A binder for this site on the HipA N-terminal subdomain 1 domain-containing protein from Bacteroidota faced a mixed chemical problem. The target's helices presented largely nonpolar side chains, while the adjoining loops exposed backbone groups and polar side chains. Covering such a surface removes water from both, and any polar group buried in the process needs a new hydrogen-bond partner. All structures were computed, and every effect on binding was judged from a prediction model's scoring of the interface, without measurement.

Target sequence: MINYLKQLFSKSEEPHADVEVLLPKGENATFELRVDKLVIGTLHCENGVWEFKYTEDFKKNGGNYNHIAGFSNLNKVYTNDSLWPFFQTRIPGLKQPAVKEILKKEHINESNELELLKRFGKKTISNPYELELV

Starting binder sequence: MDFIDSLTPEEFEELKELLQKYGISIDTIKELFEKFEKESLTLNDVVKRLYEADGGNLSKEVLDKVYIILEKLLNDYEWRNFN

Co-folded model of the target and the binder:
Amino acid sequence: MINYLKQLFSKSEEPHADVEVLLPKGENATFELRVDKLVIGTLHCENGVWEFKYTEDFKKNGGNYNHIAGFSNLNKVYTNDSLWPFFQTRIPGLKQPAVKEILKKEHINESNELELLKRFGKKTISNPYELELV
Amino acid sequence: MDFIDSLTPEEFEELKELLQKYGISIDTIKELFEKFEKESLTLNDVVKRLYEADGGNLSKEVLDKVYIILEKLLNDYEWRNFN
Repeated sequence: MINYLKQLFSKSEEPHADVEVLLPKGENATFELRVDKLVIGTLHCENGVWEFKYTEDFKKNGGNYNHIAGFSNLNKVYTNDSLWPFFQTRIPGLKQPAVKEILKKEHINESNELELLKRFGKKTISNPYELELV
Repeated sequence: MDFIDSLTPEEFEELKELLQKYGISIDTIKELFEKFEKESLTLNDVVKRLYEADGGNLSKEVLDKVYIILEKLLNDYEWRNFN
């Protein structure tokens, strides 16, 4: 995909009209985005909508930490039909052989953002943030 | 192995295209990643150094986009080489 980066940064990217399957009703989850012992924000999905917001603790006590890329407003409740770039980058390219093998072996639906985030999203090597399923 | 040299042609062209859009030299990114590996920097450190090297002219929005692309490429690099 030569335009992955354009797709990743296009907040107004048109919904994939050919995608007829939404997340099943009742499927929901909440993650806490953490650095050290500080919970920076919560990432929640329900009814096919993602929500991210900073915690009050981060607003009060997080002055020594950078804001999360793409979430510059501490007081805004962000909503979107798909994961924002910051969270999508935690999911590796699905065409990589090692990743394909995991998807097949563990029966992970590669079209389901929640399943992918649960499996791959907890840690990365490049930053100190952990995304913990709660 | 140099992280930038390990990119696929498609990844490299996407990175180059984004950097050119915002007036950022690919060579600047290569130099920062040499330090990243040697000094065990975080991506936030790399982006901060990029901001400083540009004289403080890059917007937060652009810096966030650079952070995101580099995070993605690093994560993919890890999966290719260690998993």

The binder was a helical miniprotein of 83 residues that met the target mainly through helix 4, with further contacts from helices 1 and 3. Each candidate was made from the best design so far and compared with it. All substitutions were in the binder, and residues below belong to the binder unless assigned to the target.

## Candidate 1: D76T

Asp76, on helix 4, hydrogen-bonded to the target's Gly93 backbone and to its Gln96. With threonine in its place, the candidate scored far below the starting design. No reliable binding mode emerged, perhaps because the branched, neutral side chain could not reproduce the carboxylate's hydrogen bonds.

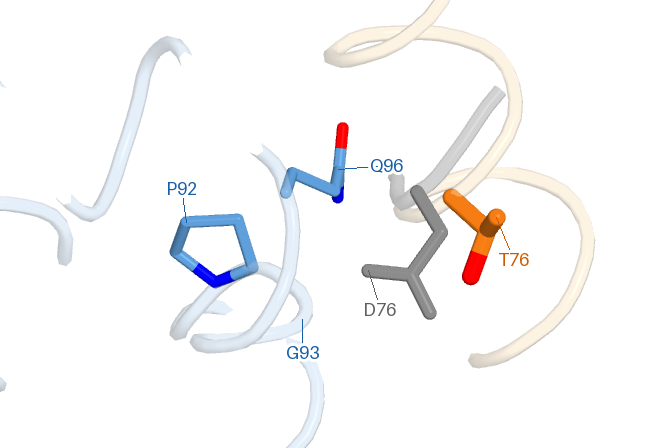
D76T is shown with the old side chain in gray, the new one in orange, and target Pro92, Gly93 and Gln96 in blue. Dashes in these pictures mark polar contacts in a single prediction; the description keeps to bonds found in a majority of the models.

## Candidate 2: K65I and D76N

K65I replaced a helix 4 lysine resting against target Phe9, and D76N turned the carboxylate facing target Gly93 and Gln96 into an amide. Together they were expected to hurt binding greatly. The binder could not be placed with confidence. Asparagine keeps aspartate's shape but loses its charge, a possible cause that could not be separated from K65I.

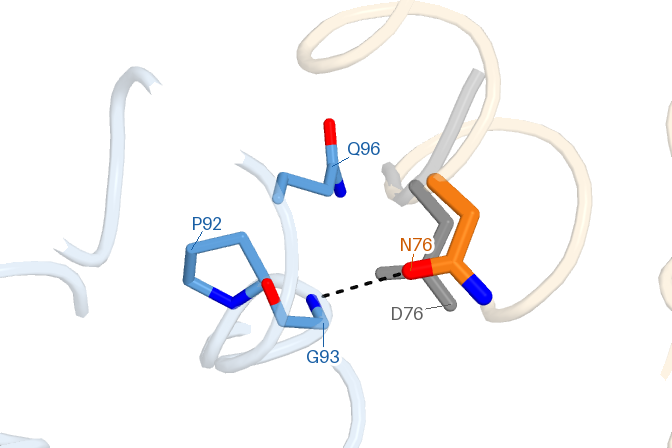
D76N is shown beside target Pro92, Gly93 and Gln96.

## Candidate 3: E10M and D76I

E10M altered a helix 1 glutamate that grazed target Ile2, while D76I removed the partner of target Gly93 and Gln96. This pair scored far below the start, and its position on the target was uncertain. Isoleucine's side chain cannot form hydrogen bonds, which offered an explanation, although E10M was not tested alone.

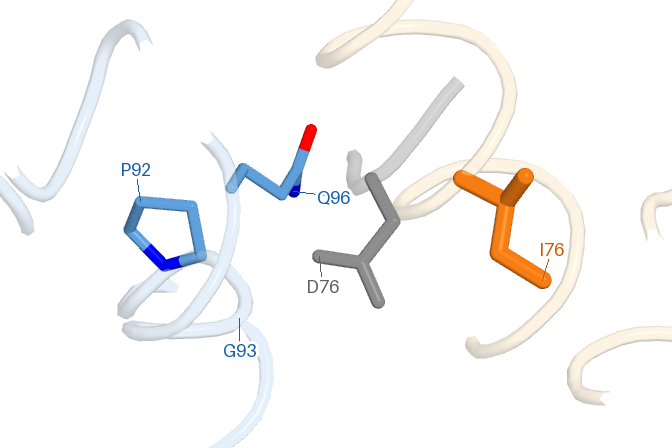
D76I is overlaid on the earlier design's pose, near target Pro92, Gly93 and Gln96.

## Candidate 4: E14L and L18Y

Both substitutions fell on helix 1. Glu14 lay against target Asn3 and Leu5 and hydrogen-bonded to the backbone of target Asn3 and Tyr4, whereas Leu18 had no consistent contact. The candidate scored below the starting design.

Leu14 now met target Phe9 and Tyr18 met target Leu8, but the binder shifted. Thr42 reached target Pro128, while Lys65 and Ile68 lost target Phe9 and Lys72 lost target Tyr4. The new nonpolar contacts may have come at the expense of helix 4's fit.

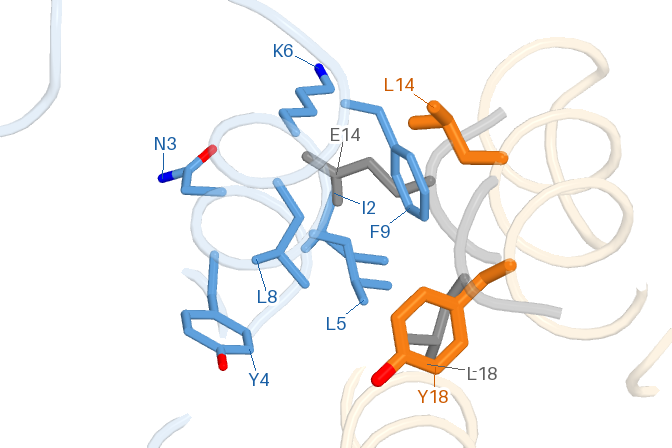
E14L and L18Y are shown with target residues including Asn3, Tyr4, Leu5, Leu8 and Phe9.

## Candidate 5: D76A

D76A cut the side chain bonded to target Gly93 and Gln96 back to a methyl group. It was expected to hurt severely, and the model found no dependable placement. Because alanine is small and suits helices, loss of the carboxylate was a likelier cause than crowding, a reading consistent with the threonine, asparagine and isoleucine variants.

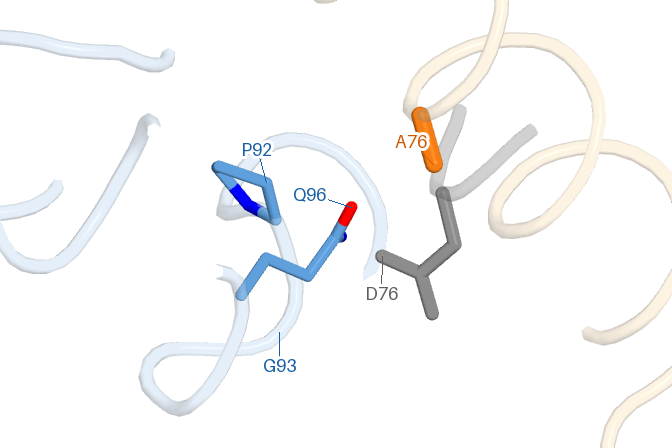
D76A is superimposed on the earlier design's pose, with target Pro92, Gly93 and Gln96.

## Candidate 6: N75T

Asn75, on helix 4, formed a hydrogen bond to the backbone of target Thr89. The threonine variant scored far above the start and became the best design so far.

Thr75 kept that bond and also packed against target Pro92, while Glu71 gained a hydrogen bond to target Thr89. Threonine probably suited this spot because it offered a hydroxyl for the backbone and a methyl group for the proline ring within one compact side chain.

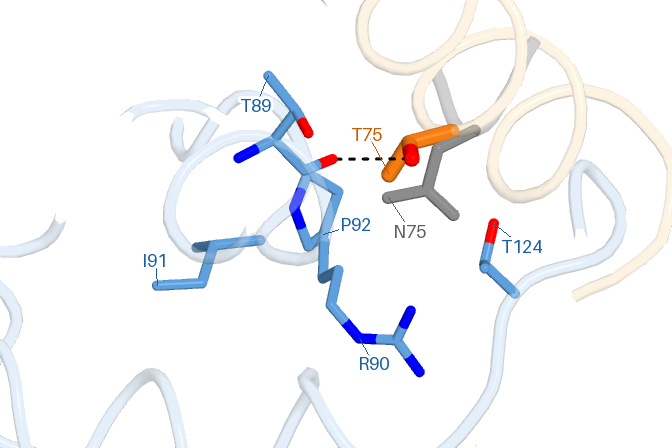
N75T is shown among target Thr89, Arg90, Ile91, Pro92 and Thr124.

## Candidate 7: E14Q

In the design carrying N75T, Glu14 touched target Asn3 and Leu5 and hydrogen-bonded to the backbone of target Lys6. Changing it to glutamine was expected to help, and the substitution was carried forward.

Gln14 retained only the contact with target Leu5. Leu18 lost that same residue, and Lys65 and Ile68 lost target Phe9. These losses did not explain the improvement.

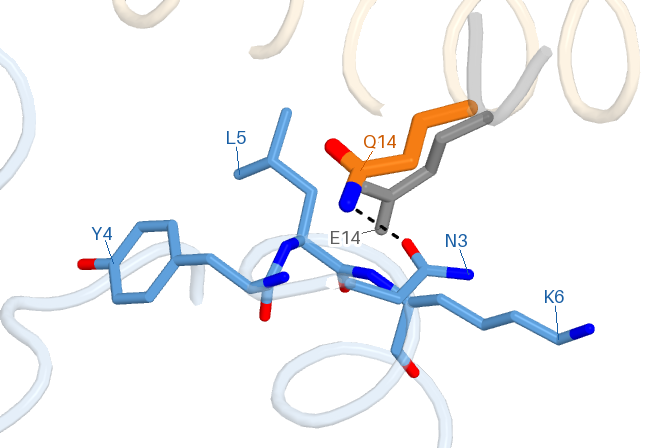
E14Q is shown next to target Asn3, Tyr4, Leu5 and Lys6.

## Candidate 8: E17I

Glu17, on helix 1, had no persistent contact with the target. With isoleucine there, the candidate scored about level with the best design so far and was not kept. Ile17 also found no partner, and Gln14 lost target Leu5, suggesting that this edge of the interface contributed little.

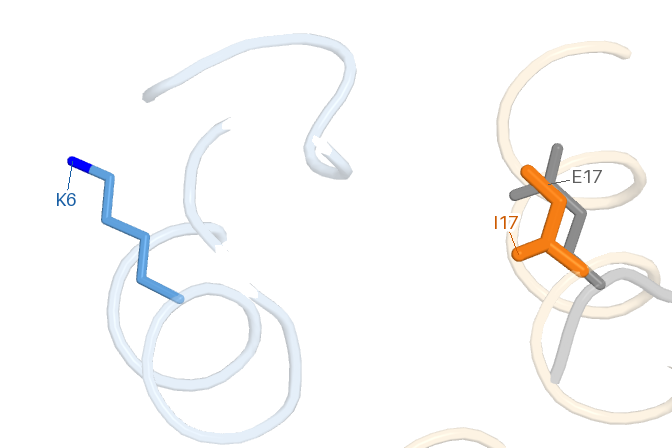
E17I is shown with target Lys6.

## Candidate 9: Y67E

Tyr67, on helix 4, lay against target Ala69 and Phe86 and hydrogen-bonded to target Asn127. Glutamate at this position was expected to hurt greatly.

Glu67 only brushed target Ala69. Asn44 traded its hydrogen bond to target Tyr129 for one to target Asn66, while Lys65 picked up target Phe9 and Glu71 target Ser126. A carboxylate was presumably a poor substitute for an aromatic ring over this nonpolar patch.

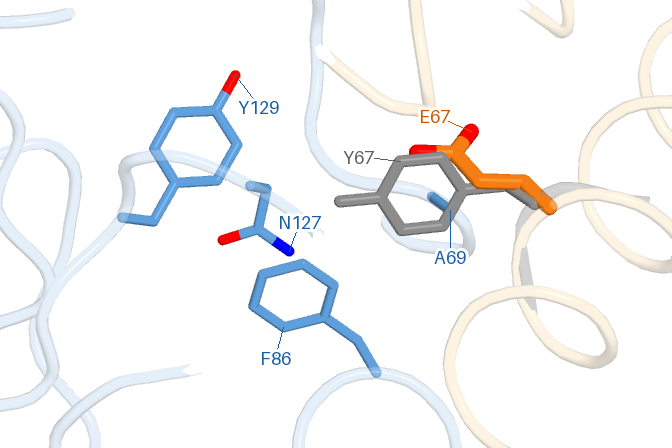
Y67E is shown with target Ala69, Phe86, Asn127 and Tyr129.

## Candidate 10: Y67K

Y67K put a flexible, positively charged side chain where tyrosine had contacted target Ala69, Phe86 and Asn127. It scored far below the best design so far.

Lys67 made no lasting contact. Leu43 lost its packing and backbone hydrogen bond with target Ser126, and Asn44 lost its bond to target Tyr129. Since both charges fared poorly, the missing tyrosine was the likely common cause.

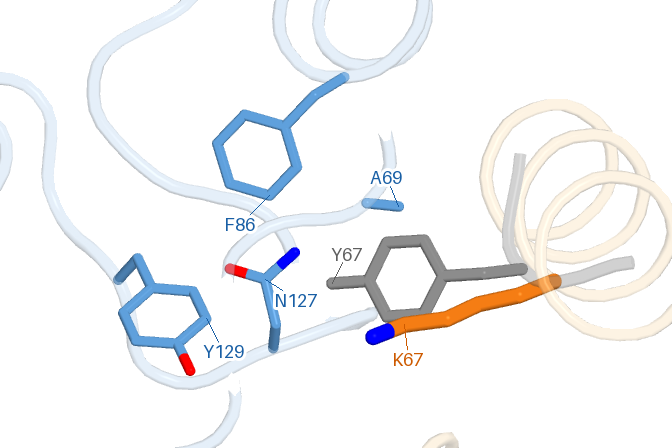
Y67K is shown near target Ala69, Phe86, Asn127 and Tyr129.

## Candidate 11: I68S and R80M

On helix 4, I68S replaced a residue nestled against target Ala69, Pro85 and Phe86, and R80M replaced one that just reached target Gln96. The combination was expected to hurt severely, and no well-defined complex was predicted. A small polar serine probably left the hydrophobic patch poorly covered, though the two substitutions were not separated.

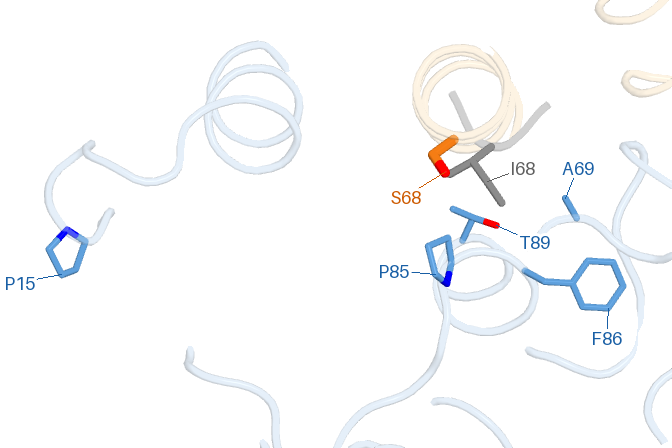
I68S is shown with target Pro15, Ala69, Pro85, Phe86 and Thr89.

## Candidate 12: T75W

Thr75 bonded to the backbone of target Thr89 and rested against target Pro92. Its tryptophan variant scored far below the best design so far and gave no trustworthy placement. The indole was probably too bulky for a space that had accommodated asparagine and threonine.

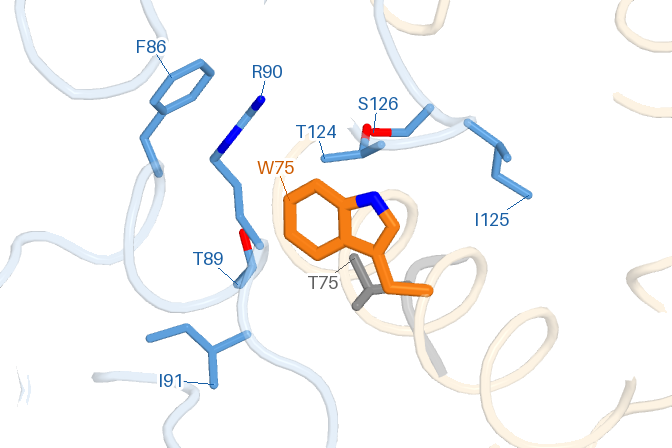
T75W is overlaid on the earlier design's pose, among target residues including Phe86, Thr89, Arg90 and Ile125.

## Candidate 13: N44D and K60Q

N44D altered a helix 3 residue hydrogen-bonded to target Tyr129, and K60Q altered a helix 4 residue in marginal contact with target His67. The pair scored above the best design so far, and both were retained.

Asp44 kept the hydrogen bond and added packing against target Tyr129, while Gln60 settled against target His67. A carboxylate may accept a tyrosine's hydrogen bond better than an amide does, and neutral glutamine may sit more easily beside histidine. Neither substitution could be credited individually.

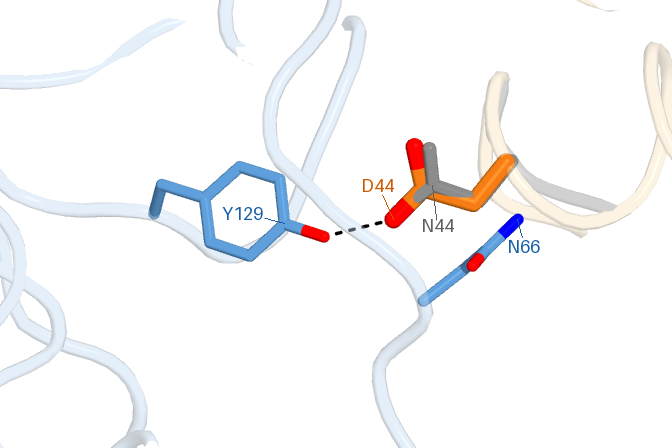
N44D is shown beside target Asn66 and Tyr129.

## Candidate 14: K65E

By this stage Lys65 had no regular contact with the target. Reversing its charge was expected to make little difference, and lysine was kept. Glu65 touched target Phe9, but that contact apparently added little.

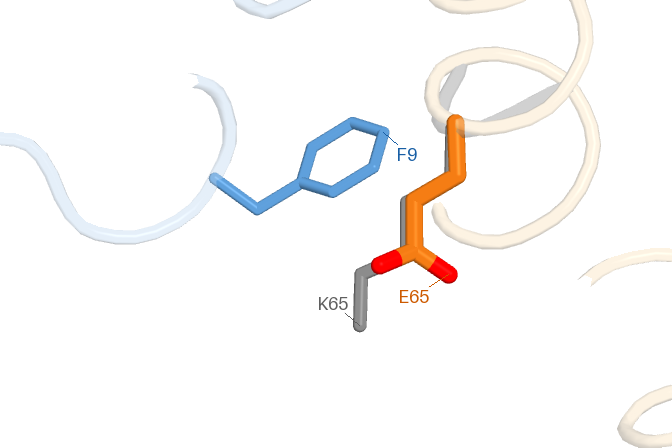
K65E is shown with target Phe9.

## Candidate 15: E10D

E10D shortened a helix 1 side chain that had no stable partner on the target. The candidate scored about the same as the best design so far and was set aside. Asp10 merely grazed target Met1, consistent with a peripheral position.

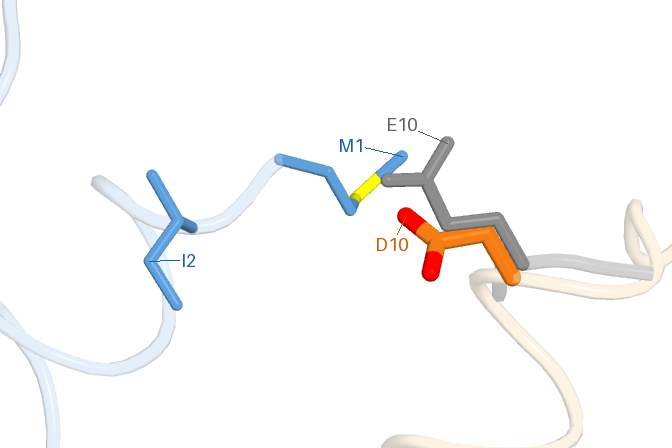
E10D is shown near target Met1 and Ile2.

## Candidate 16: E34I and E71A

Glu34, on helix 2, lacked any consistent contact, whereas Glu71, on helix 4, packed against target Phe86 and Thr89 and hydrogen-bonded to the latter. E34I and E71A together were expected neither to help nor to hurt appreciably, and were not adopted.

Ile34 remained unengaged, Ala71 still touched target Thr89, and Asp44 lost its packing against target Tyr129. The Glu71 hydrogen bond may only have repaid the cost of burying a charge, although compensation by E34I was not excluded.

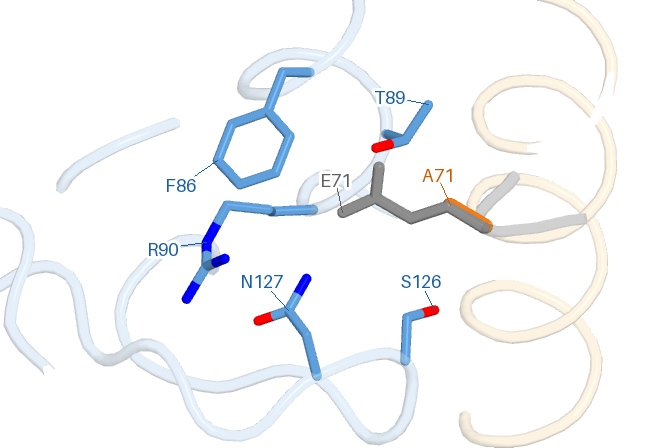
E71A is shown among target Phe86, Thr89, Arg90, Ser126 and Asn127.

## Candidate 17: D44M

Asp44 both hydrogen-bonded to target Tyr129 and leaned against it. Methionine here scored far below the best design so far.

Met44 lay against target Asn66 instead, and Glu71 switched its hydrogen bond from the target's Thr89 to its Ser126. The position seemed to need a short polar partner for the tyrosine, which both asparagine and aspartate had supplied.

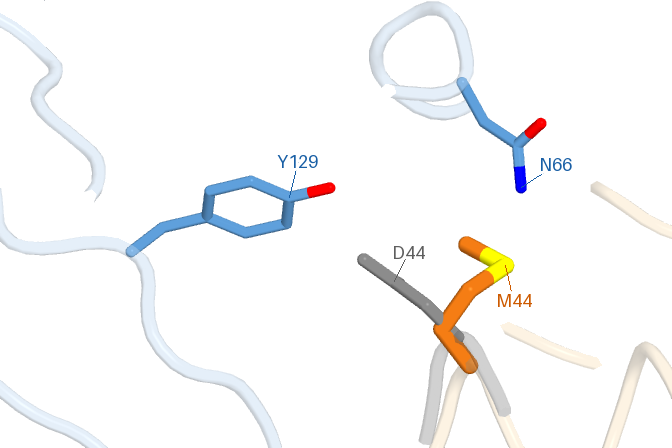
D44M is shown with target Asn66 and Tyr129.

## Candidate 18: N57K

Asn57 sat in a binder loop without sustained contact with the target. The lysine variant scored roughly even with the best design so far and was not carried forward. Lys57 likewise engaged nothing, probably because it lay too far from the target.

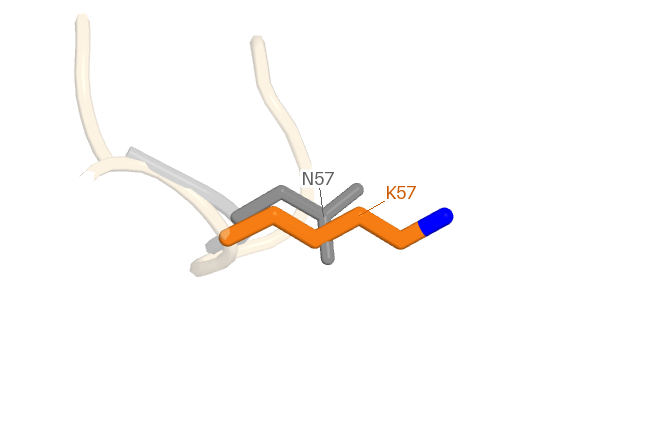
N57K is shown with no target residue near enough to be drawn.

## Candidate 19: Y67H and I69L

Y67H placed a smaller, more polar ring where tyrosine met target Ala69, Phe86 and Asn127, and I69L changed a helix 4 residue that by then had no steady partner. The pair was expected to hurt greatly.

Neither new residue held a contact, and the binder moved. Gln14 reached target Pro15 and Lys21 formed a salt bridge with target Glu13, while Thr42 lost target Pro128 and Asp44 lost target Tyr129. Loss of the tyrosine was a plausible cause given Y67E and Y67K, but I69L may have contributed.

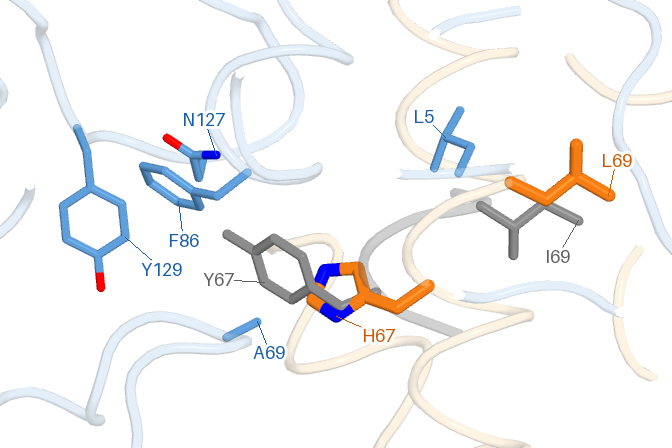
Y67H and I69L are shown with target Leu5, Ala69, Phe86, Asn127 and Tyr129.

## The resulting design

The best design overall was candidate 13, which carried E14Q, N44D, K60Q and N75T. It scored far above the starting design, and its interface was predicted with confidence.

Final binder sequence: MDFIDSLTPEEFEQLKELLQKYGISIDTIKELFEKFEKESLTLDDVVKRLYEADGGNLSQEVLDKVYIILEKLLTDYEWRNFN

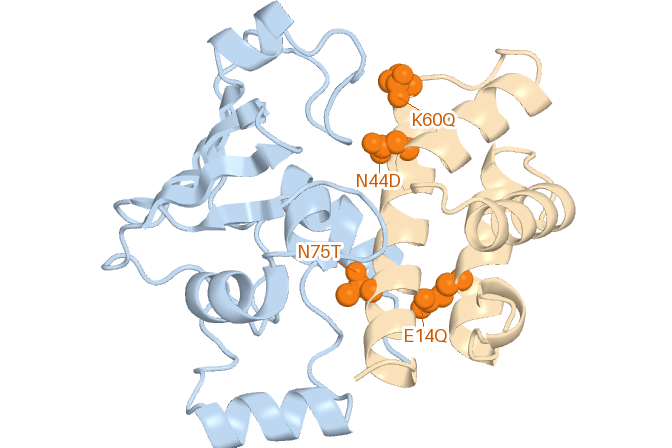
The whole final complex is shown with the target in pale blue, the binder in pale orange, and the side chains that differ from the start as orange spheres.

## What the predictions favored

The predictions favored a helix that matched nonpolar side chains to the target's hydrophobic patches and short polar ones to its exposed backbone. Tyr67 and Ile68 covered target Ala69 and Phe86, with the tyrosine also bonding to target Asn127. Position 75 did best with threonine, which joined a backbone hydrogen bond at target Thr89 to packing against target Arg90 and Pro92. Position 76 called for aspartate, facing target Gly93 and Gln96. On helix 3, position 44 favored a short hydrogen-bond acceptor for target Tyr129, and aspartate there scored best in combination with Gln60 against target His67.

Other modelled contacts were never varied, so their importance remained untested. Trp79 lay among target Pro92, Val99, Ile102 and Phe120, Leu74 and Glu78 met target Ile125, Asp64 bonded to target His67 and Gly70, and Leu43 paired its backbone with that of target Ser126.

The substitutions tried at positions 10, 17, 34, 57, 65 and 71 brought no predicted gain, and the preference for glutamine at position 14 had no clear structural explanation. The predictions argued against a charged replacement for Tyr67, a bulky residue at 75, a long nonpolar one at 44 and removal of the carboxylate at 76. On the weaker evidence of paired substitutions, they also disfavored histidine at 67, serine at 68, and leucine at 14 combined with tyrosine at 18.